The target is an XRE family transcriptional regulator, or possibly one domain of it: MIPEIDRDRLAMDTRDWLKSTGLSTRNASSAHEGLNPAMISRACSCQVLSAASHLALCTAMGVDPSDYLVFHDRGQRNQAVTASAQRETPRAVP

The starting binder is an antibody Fv, numbered sequentially along each chain: VH: EVQLVESGGGLVQPDGSLRLSCAVSGYTSYRRFAWNWIRQTPGKGLEWVASVNYKGEKNYNPSVKGRITISRDGSKNTFYLQMNSLRAEDTAVYYCAKSVITPYLGFINVWGQGTLVTVSS VL: DIQLTQSPSSLSASVGDRVTITCRASKSVSSGGRNFLNWYQQKPGRAPKLLIYAASNLFSGVPSRFSGSGSGTDFTLTISSLQPEDFATYYCQQQVSSPLTFGQGTKVEIK

Computed backbone of the complex, before any changes:
């Protein structure tokens, strides 16, 4: 089982976060340390983020970065197992 | 879009008790906010009363500490304000409000319509 | 507690006027280089609505004639050309420390 980021869920959560806060991509990135519009766009498009980008985005949203941990079968399956198959992920307090 | 609707206001006698409700509708998958009660008296403006976040952490204005309790039921879509030992100064319109709180930002982005509480003397 | 004092408490103005409202905090509302000072508009019989967050950022859907400025303890809301729908009461609010506090309000009335 290969550890990966659940990019579909991260994308959904990022879009929902912008909607529910009322912040545009520009305003959200200017207000939060370590964010820029390209990082938010990449997250919303299910693209790969650097570790630093993933940490900065999750910090801004108030979520534990490890909440997006999923596992795949090696090589031949591209479909993640559900988060319920993962280890316990403690919630960070912002 | 999130909507907040207050209920439970009305006329109450001094030293009485009243329970206000805030019904939350307009579902989204992201729910990491604080839920607030804010009251407004004629001429005195707005006063923050209490908050609870999604983790259940509660905060109170010292002016109401010990008399007022914020809570939520098991449904997670309704929040309450229990008010005890009511005084004339508690007469106000009570708003339920959603705030955004990040490490870098804090503001109130959604308000309910308000419910009037009158403490008669 | 951080007290917010607005000036003026009320004003009369005509459509097209430039209106300036100030908010002075008893202690700094800045932390980490950020201003935790917001502005709200309230019309009679209605709930407040957010105009400006973090001193100077226009909230989504708010007309560009509204602007905010300031830092630390001194903040200003400006309406560059007053419109009929802008006759309302305006509140500043700080969110740097608990309890959250509001200014006393500034009522903008038609002359």
């Amino acid at each position: 089982m290969i550890p990966e980021i659940d990019r579909d869920r991260l994308a959904m959560d990022t879009r929902d976060w912008l909607k529910s806060t009322g912040l545009s991509t520009r305003n959200a990135s200017s207000a939060h340390e370590g964010l820029n519009p390209a990082m938010i766009s990449r997250a919303c498009s299910c693209q790969v983020l650097s570790a630093a980008s993933h940490l900065a985005l999750c910090t801004a949203m108030g979520v534990d970065p490890s909440d997006y941990l999923v596992f795949h079968d090696r090589g031949q399956r591209n479909q993640a197992v559900t988060a319920s198959a993962q280890r316990e992920t403690p919630r960070a307090v912002p | 879009e999130v909507q907040l609707v207050e209920s439970g206001g009305g006329l109450v006698q001094p030293d009485g008790s009243l329970r206000l409700s805030c019904a939350v509708s307009g579902y989204t998958s992201y729910r990491r906010f604080a839920w607030n009660w804010i009251r407004q008296t004629p001429g005195k403006g707005l006063e923050w009363v209490a908050s609870v976040n999604y983790k259940g952490e509660k905060n109170y204005n010292p002016s109401v500490k010990g008399r007022i309790t914020i809570s939520r039921d098991g449904s997670k879509n309704t929040f309450y304000l229990q008010m005890n030992s009511l005084r004339a100064e508690d007469t106000a319109v009570y708003y339920c409000a959603k705030s955004v709180i990040t490490p870098y930002l804090g503001f109130i982005n959604v308000w309910g319509q308000g419910t009037l509480v009158t403490v008669s003397s | 507690d951080i007290q917010l004092t607005q000036s003026p408490s009320s004003l009369s103005a005509s459509v097209g006027d430039r209106v300036t409202i100030t908010c002075r905090a008893s202690k700094s509302v800045s932390s980490g280089g950020r201003n935790f000072l917001n502005w709200y508009q309230q019309k009679p019989g209605r709930a407040p609505k957010l105009l400006i967050y973090a001193a100077s950022n226009l909230f989504s859907g708010v007309p560009s004639r509204f602007s905010g400025s300031g830092s630390g303890t001194d903040f200003t809301l400006t309406i560059s050309s007053l419109q009929p729908e802008d006759f309302a009461t305006y509140y500043c609010q700080q969110q740097v420390s608990s309890p959250l506090t509001f200014g006393q309000g500034t009522k903008v009335e038609i002359k």

The site spans helices and loops of the target. Heavy-chain CDR-H1 meets target Asp16, Trp17, Ser20, Met61, Val63 and Asp67, while CDR-H3 reaches Ser20, Thr21, Leu23, Ala31, His32 and Glu33. The light chain adds contacts between target Gly22 and Glu33. All structures and outcomes here are computed, not measured. Each step is compared with the baseline, the best design so far.

Problem: Does the binder bind the target better with heavy-chain Y104G?

Solution: No, it is predicted to bind worse. Tyr104 in CDR-H3 rests against target His32 and Glu33. Glycine removes the ring and makes the loop more flexible, and the variant has no reliable binding pose.

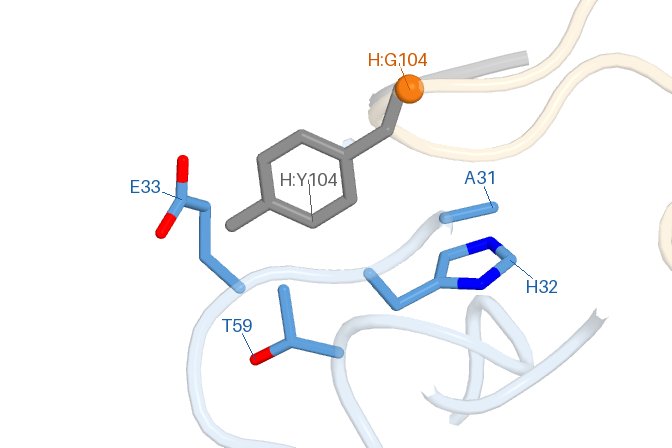
Heavy-chain Y104G laid onto the earlier pose near target His32 and Glu33, with the old side chain gray, the new residue orange and target residues blue. Dashes in these pictures mark polar contacts in a single prediction; only those that persist from model to model count as bonds in the text.

Problem: If we introduce heavy-chain Y104G+F107Y, should we expect the binder to improve?

Solution: No, expect a decline. Besides removing the ring at 104, this adds a hydroxyl to Phe107, which lies against target Leu23. The complex cannot be modelled with confidence, and the pairing hides what F107Y does alone.

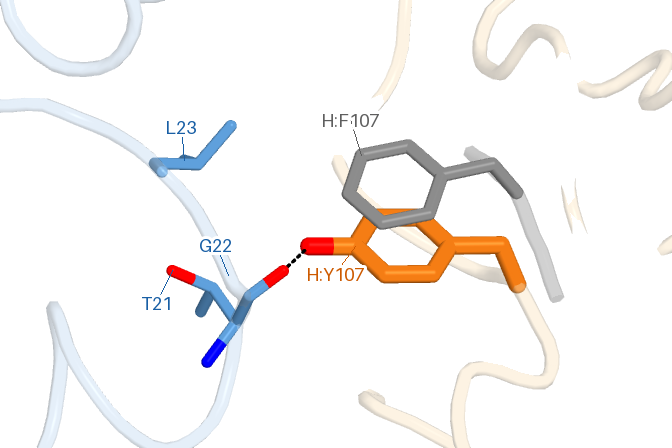
Heavy-chain F107Y with target Thr21, Gly22 and Leu23.

Problem: Is binding preserved, improved or reduced following heavy-chain I101V?

Solution: Preserved, by prediction. The pose moves, but neither isoleucine nor the smaller valine holds a lasting target contact at this CDR-H3 position. The baseline keeps Ile101.

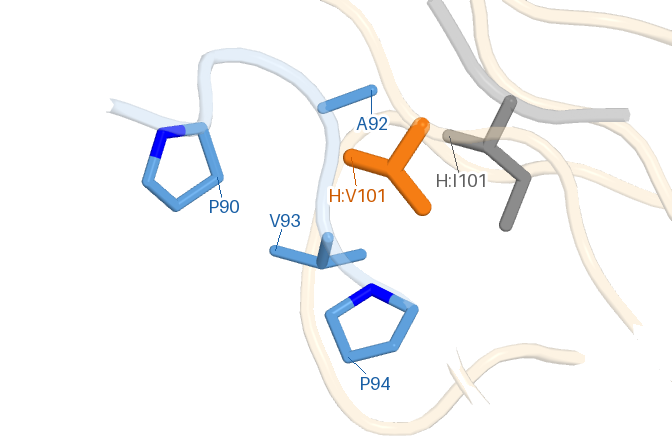
Heavy-chain I101V with target Pro90, Ala92, Val93 and Pro94.

Problem: Does the binder bind better with heavy-chain F107Y alone?

Solution: No, computed binding is worse. Phenylalanine gives target Leu23 a nonpolar partner, whereas tyrosine yields no dependable pose. A hydroxyl may be costly to accommodate beside that leucine.

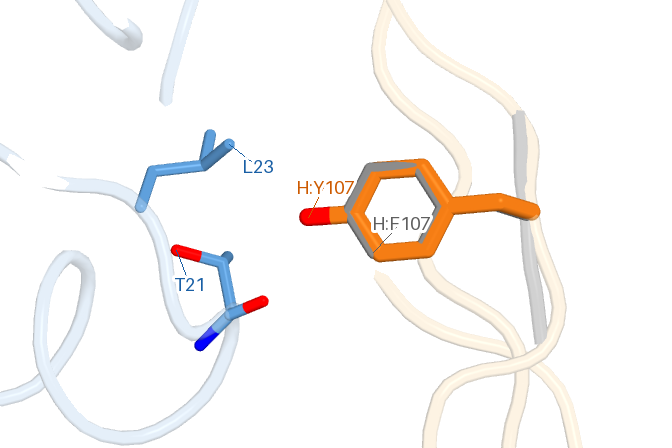
Heavy-chain F107Y laid onto the earlier pose, with target Thr21 and Leu23.

Problem: Should we expect heavy-chain K55Y to improve the binder?

Solution: No, expect a decline. Lys55 in CDR-H2 has no persistent contact with the target, yet an aromatic ring in its place leaves the pose uncertain. The contacts do not explain why.

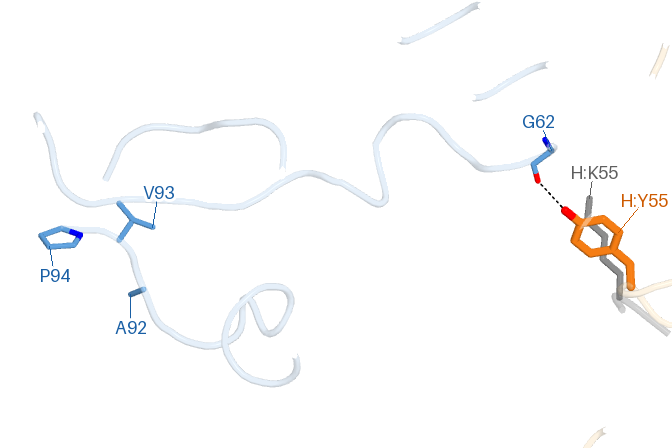
Heavy-chain K55Y with target Gly62, Ala92, Val93 and Pro94.

Problem: Is binding preserved, improved or reduced following heavy-chain Y104S?

Solution: Reduced, in the model. Serine retains a hydroxyl but lacks the ring that covers target His32 and Glu33, and no convincing pose emerges. Taken with the glycine result, this suggests that the broad ring is what matters.

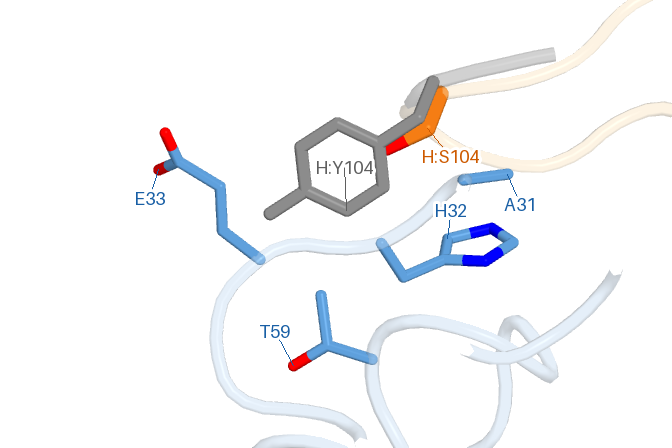
Heavy-chain Y104S with target Ala31, His32, Glu33 and Thr59.

Problem: Does the binder bind better with heavy-chain V100Y?

Solution: No, the prediction is worse. Val100 in CDR-H3 sits against target Thr21, and with tyrosine the binder cannot be placed reliably. The ring may be too large for a space that suits valine.

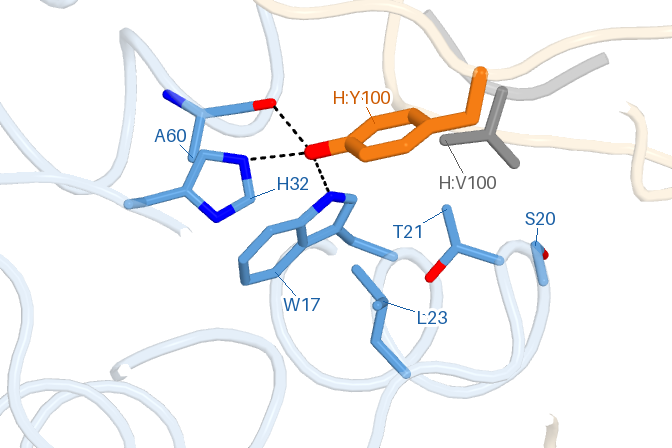
Heavy-chain V100Y with target Trp17, Ser20, Thr21 and Leu23.

Problem: If we introduce light-chain F36W, should we expect the binder to improve?

Solution: Yes, improvement is expected. Neither ring at this CDR-L1 position keeps in touch with the target, although heavy-chain Arg32 gains a hydrogen bond to the backbone of target Gly62. The effect is presumably indirect, perhaps through the larger ring supporting nearby loops. F36W joins the baseline.

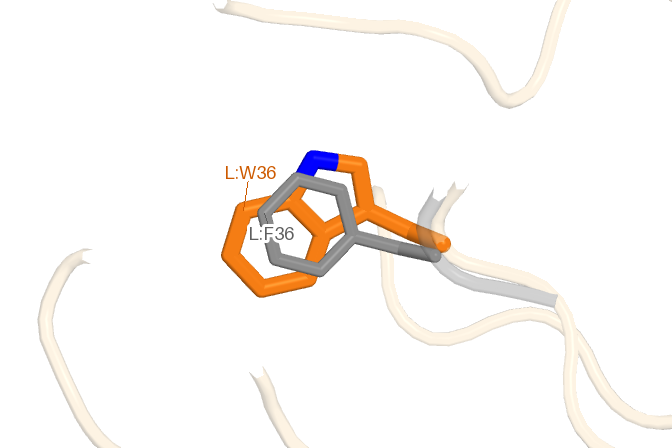
Light-chain F36W, with no target residue close enough to draw.

Problem: Is binding preserved, improved or reduced following heavy-chain T102D?

Solution: Reduced, by prediction. Thr102 in CDR-H3 both hydrogen-bonds to target His32 and nestles against it, while aspartate keeps only the bond. The pose shifts, and heavy-chain Ser29 and Tyr30 lose their contacts with target Asp16, along with Tyr30's bond to the target Met61 backbone. New CDR-H1 packing on target Ser20 and Thr21 apparently does not compensate.

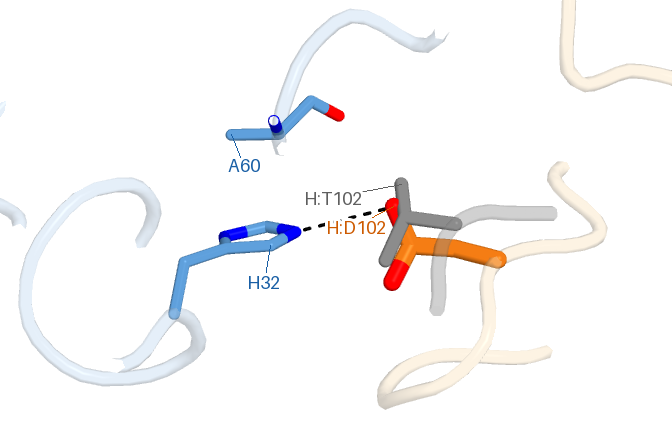
Heavy-chain T102D with target His32 and Ala60.

Problem: Does the binder bind better with heavy-chain R32F?

Solution: Yes, it is predicted to bind better. Arg32 in CDR-H1 forms a salt bridge with target Asp67, bonds to the Gly62 backbone and touches Val63. Phenylalanine gives up the polar links and, in a shifted pose, packs against target Asp13, Asp16, Trp17, Met61 and Val63. The last three offer a hydrophobic surface that plausibly suits a ring better than a charge.

The neighbors adjust too. Heavy-chain Arg31 gains a salt bridge with target Asp13, Thr28 now hydrogen-bonds to target Asp16, and Ser29 trades its hydrogen bonds for packing. R32F is carried forward.

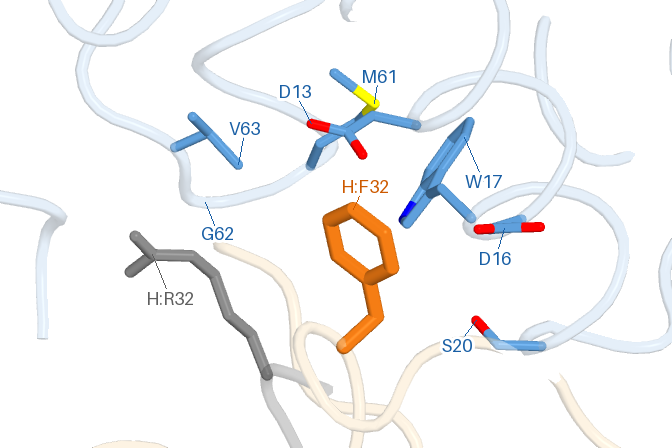
Heavy-chain R32F with target Asp13, Asp16, Trp17, Met61 and Val63.

Problem: On this baseline, should we expect heavy-chain Y104G to improve the binder?

Solution: No, expect a decline. Glycine only grazes target Ala31 and His32, where tyrosine covers His32 and Glu33. Heavy-chain Thr102 and Leu105 also let go of His32, although CDR-H3 finds new contacts with target Thr21, Met61 and Gly62. The ring seems to help hold the whole loop against the histidine.

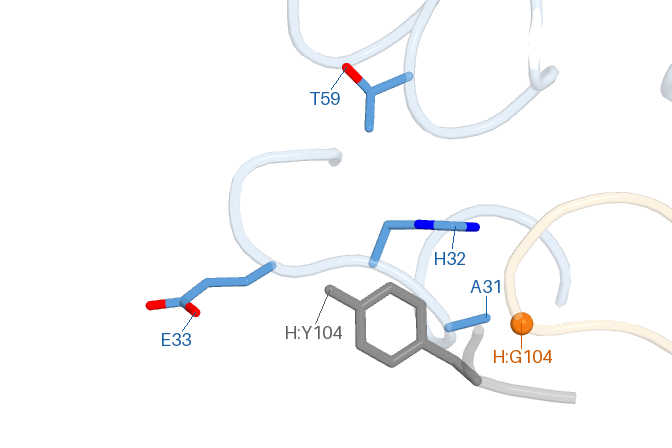
Heavy-chain Y104G with target Ala31, His32, Glu33 and Thr59.

Problem: With the current baseline, is binding preserved, improved or reduced following heavy-chain F107Y?

Solution: Reduced, as computed. Tyrosine makes a hydrogen bond to the backbone of target Thr21 but loses phenylalanine's packing on Leu23. The nonpolar contact appears to be worth more than the new bond.

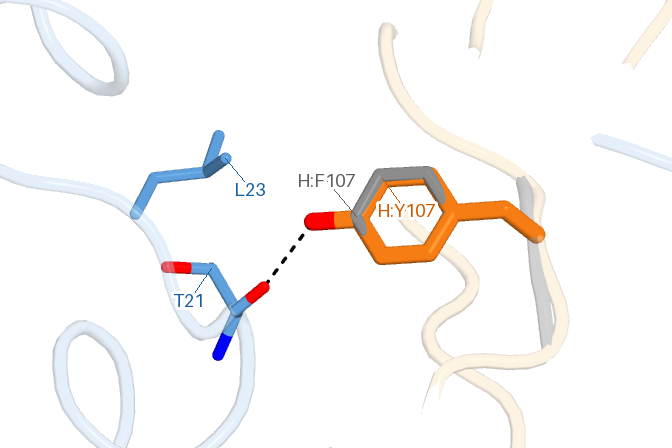
Heavy-chain F107Y with target Thr21 and Leu23, the old binder laid onto the new pose.

Problem: Does the present baseline bind better with heavy-chain T102D?

Solution: No, it is predicted to bind worse. This time aspartate keeps both the bond and the packing with target His32, so losing that packing cannot explain both declines. Heavy-chain Phe107 leaves target Leu23, while Leu105 picks up Leu23 and Thr21. In both aspartate variants other contacts rearrange, perhaps because a charge is hard to bury here.

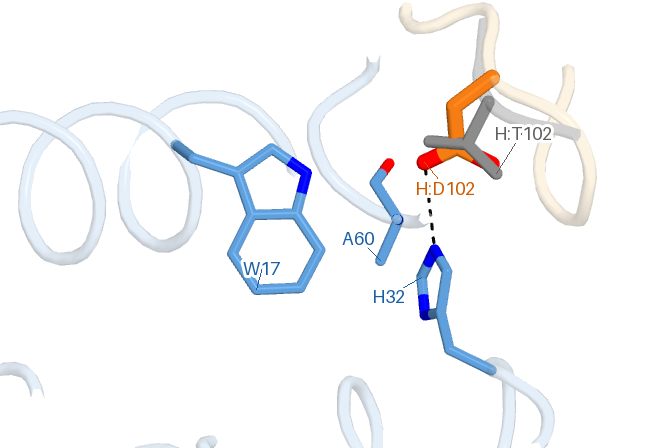
Heavy-chain T102D with target Trp17, His32 and Ala60.

Problem: If we introduce heavy-chain A34S + light-chain V96Y, should we expect the binder to improve?

Solution: Yes, improvement is expected. One change adds a hydroxyl in CDR-H1 and the other an aromatic ring in CDR-L3. Neither position makes a stable target contact before or after, so the contacts leave the gain unexplained. We cannot credit either change alone, and both enter the baseline.

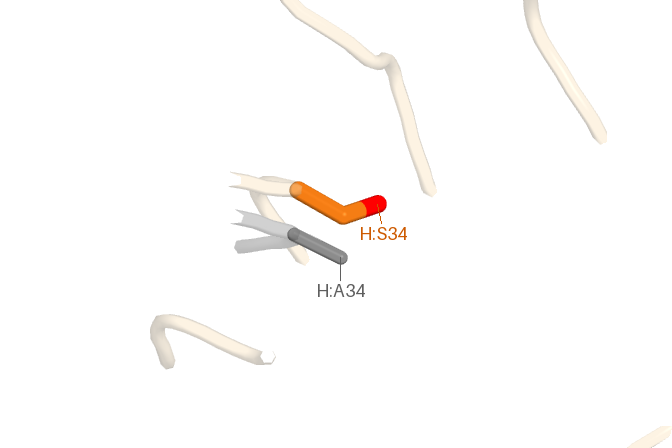
Heavy-chain A34S, with no target residue close enough to draw.

Problem: Is binding preserved, improved or reduced following heavy-chain L105I?

Solution: Preserved, in the model. Leucine and isoleucine both lie against target Ala31 and His32, so this CDR-H3 position seems to accept either branching pattern. The baseline keeps Leu105.

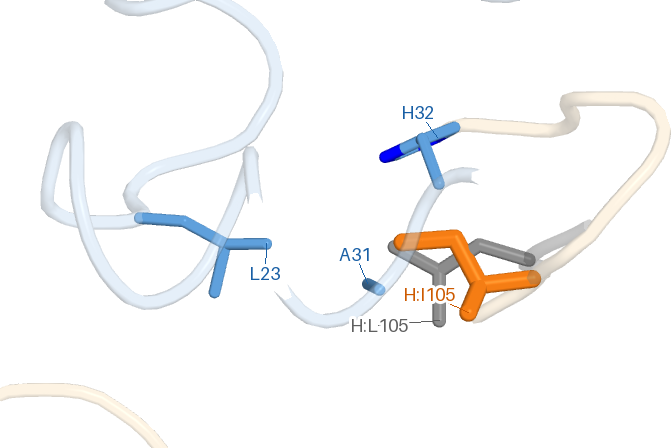
Heavy-chain L105I with target Leu23, Ala31 and His32.

Problem: Does the binder bind better with heavy-chain R31W?

Solution: No, it is predicted to bind far worse. Arg31 in CDR-H1 forms salt bridges with target Asp13 and Asp67 and touches Val63, though it lies near the like-charged target Arg9. Tryptophan packs on Asp13 and Val63 but can form neither bridge, and heavy-chain Thr28 loses its bond to target Asp16. Pairing with the aspartates probably far outweighs any repulsion from Arg9.

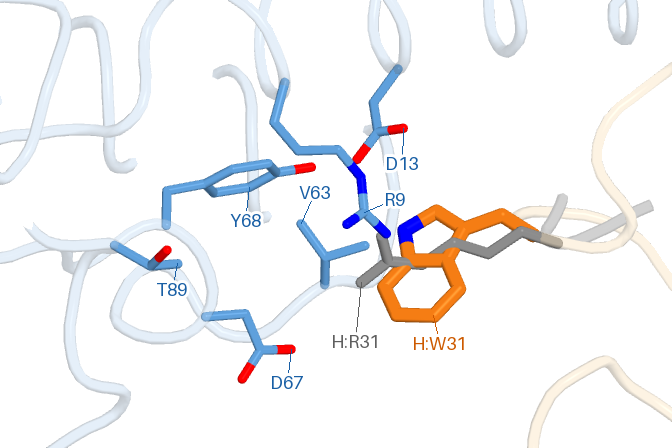
Heavy-chain R31W with target Arg9, Asp13, Val63 and Asp67.

The best design combines heavy-chain R32F+A34S with light-chain F36W+V96Y. It is predicted to be far better than the start, with moderate confidence in the modelled interface. Its sequence is: VH: EVQLVESGGGLVQPDGSLRLSCAVSGYTSYRFFSWNWIRQTPGKGLEWVASVNYKGEKNYNPSVKGRITISRDGSKNTFYLQMNSLRAEDTAVYYCAKSVITPYLGFINVWGQGTLVTVSS VL: DIQLTQSPSSLSASVGDRVTITCRASKSVSSGGRNWLNWYQQKPGRAPKLLIYAASNLFSGVPSRFSGSGSGTDFTLTISSLQPEDFATYYCQQQYSSPLTFGQGTKVEIK

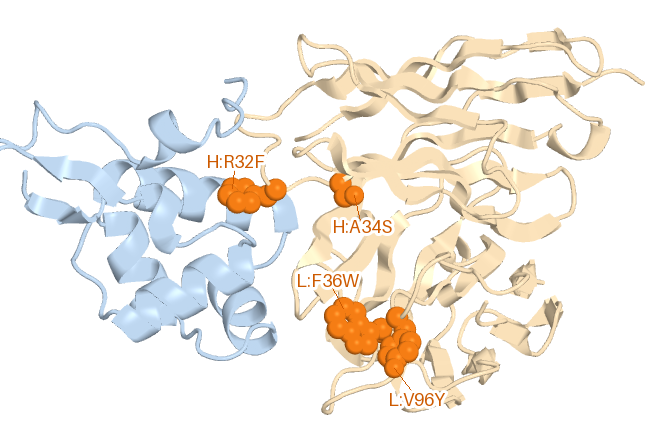
The final complex, with the target pale blue, the binder pale orange and side chains that differ from the start as orange spheres.

So what does this target want? In heavy-chain CDR-H1, the predictions favor a positive charge at 31 for target Asp13 and Asp67, beside a hydrophobic ring at 32 for Trp17, Met61 and Val63. In CDR-H3, they favor compact valine at 100 against target Thr21, neutral threonine at 102 and tyrosine at 104 against His32, leucine or isoleucine at 105, and phenylalanine at 107 against Leu23. Backbone bonds from heavy-chain Lys98 and Asn109, and the salt bridge from light-chain Arg34 to target Glu33, appear in both the starting and final models but remain untested.

Away from direct contact, the predictions favor light-chain Trp36 and the pairing of heavy-chain Ser34 with light-chain Tyr96. In the heavy chain, they argue against shrinking 104, placing tyrosine at 55, 100 or 107, putting aspartate at 102 and, above all, trading the charge at 31 for tryptophan.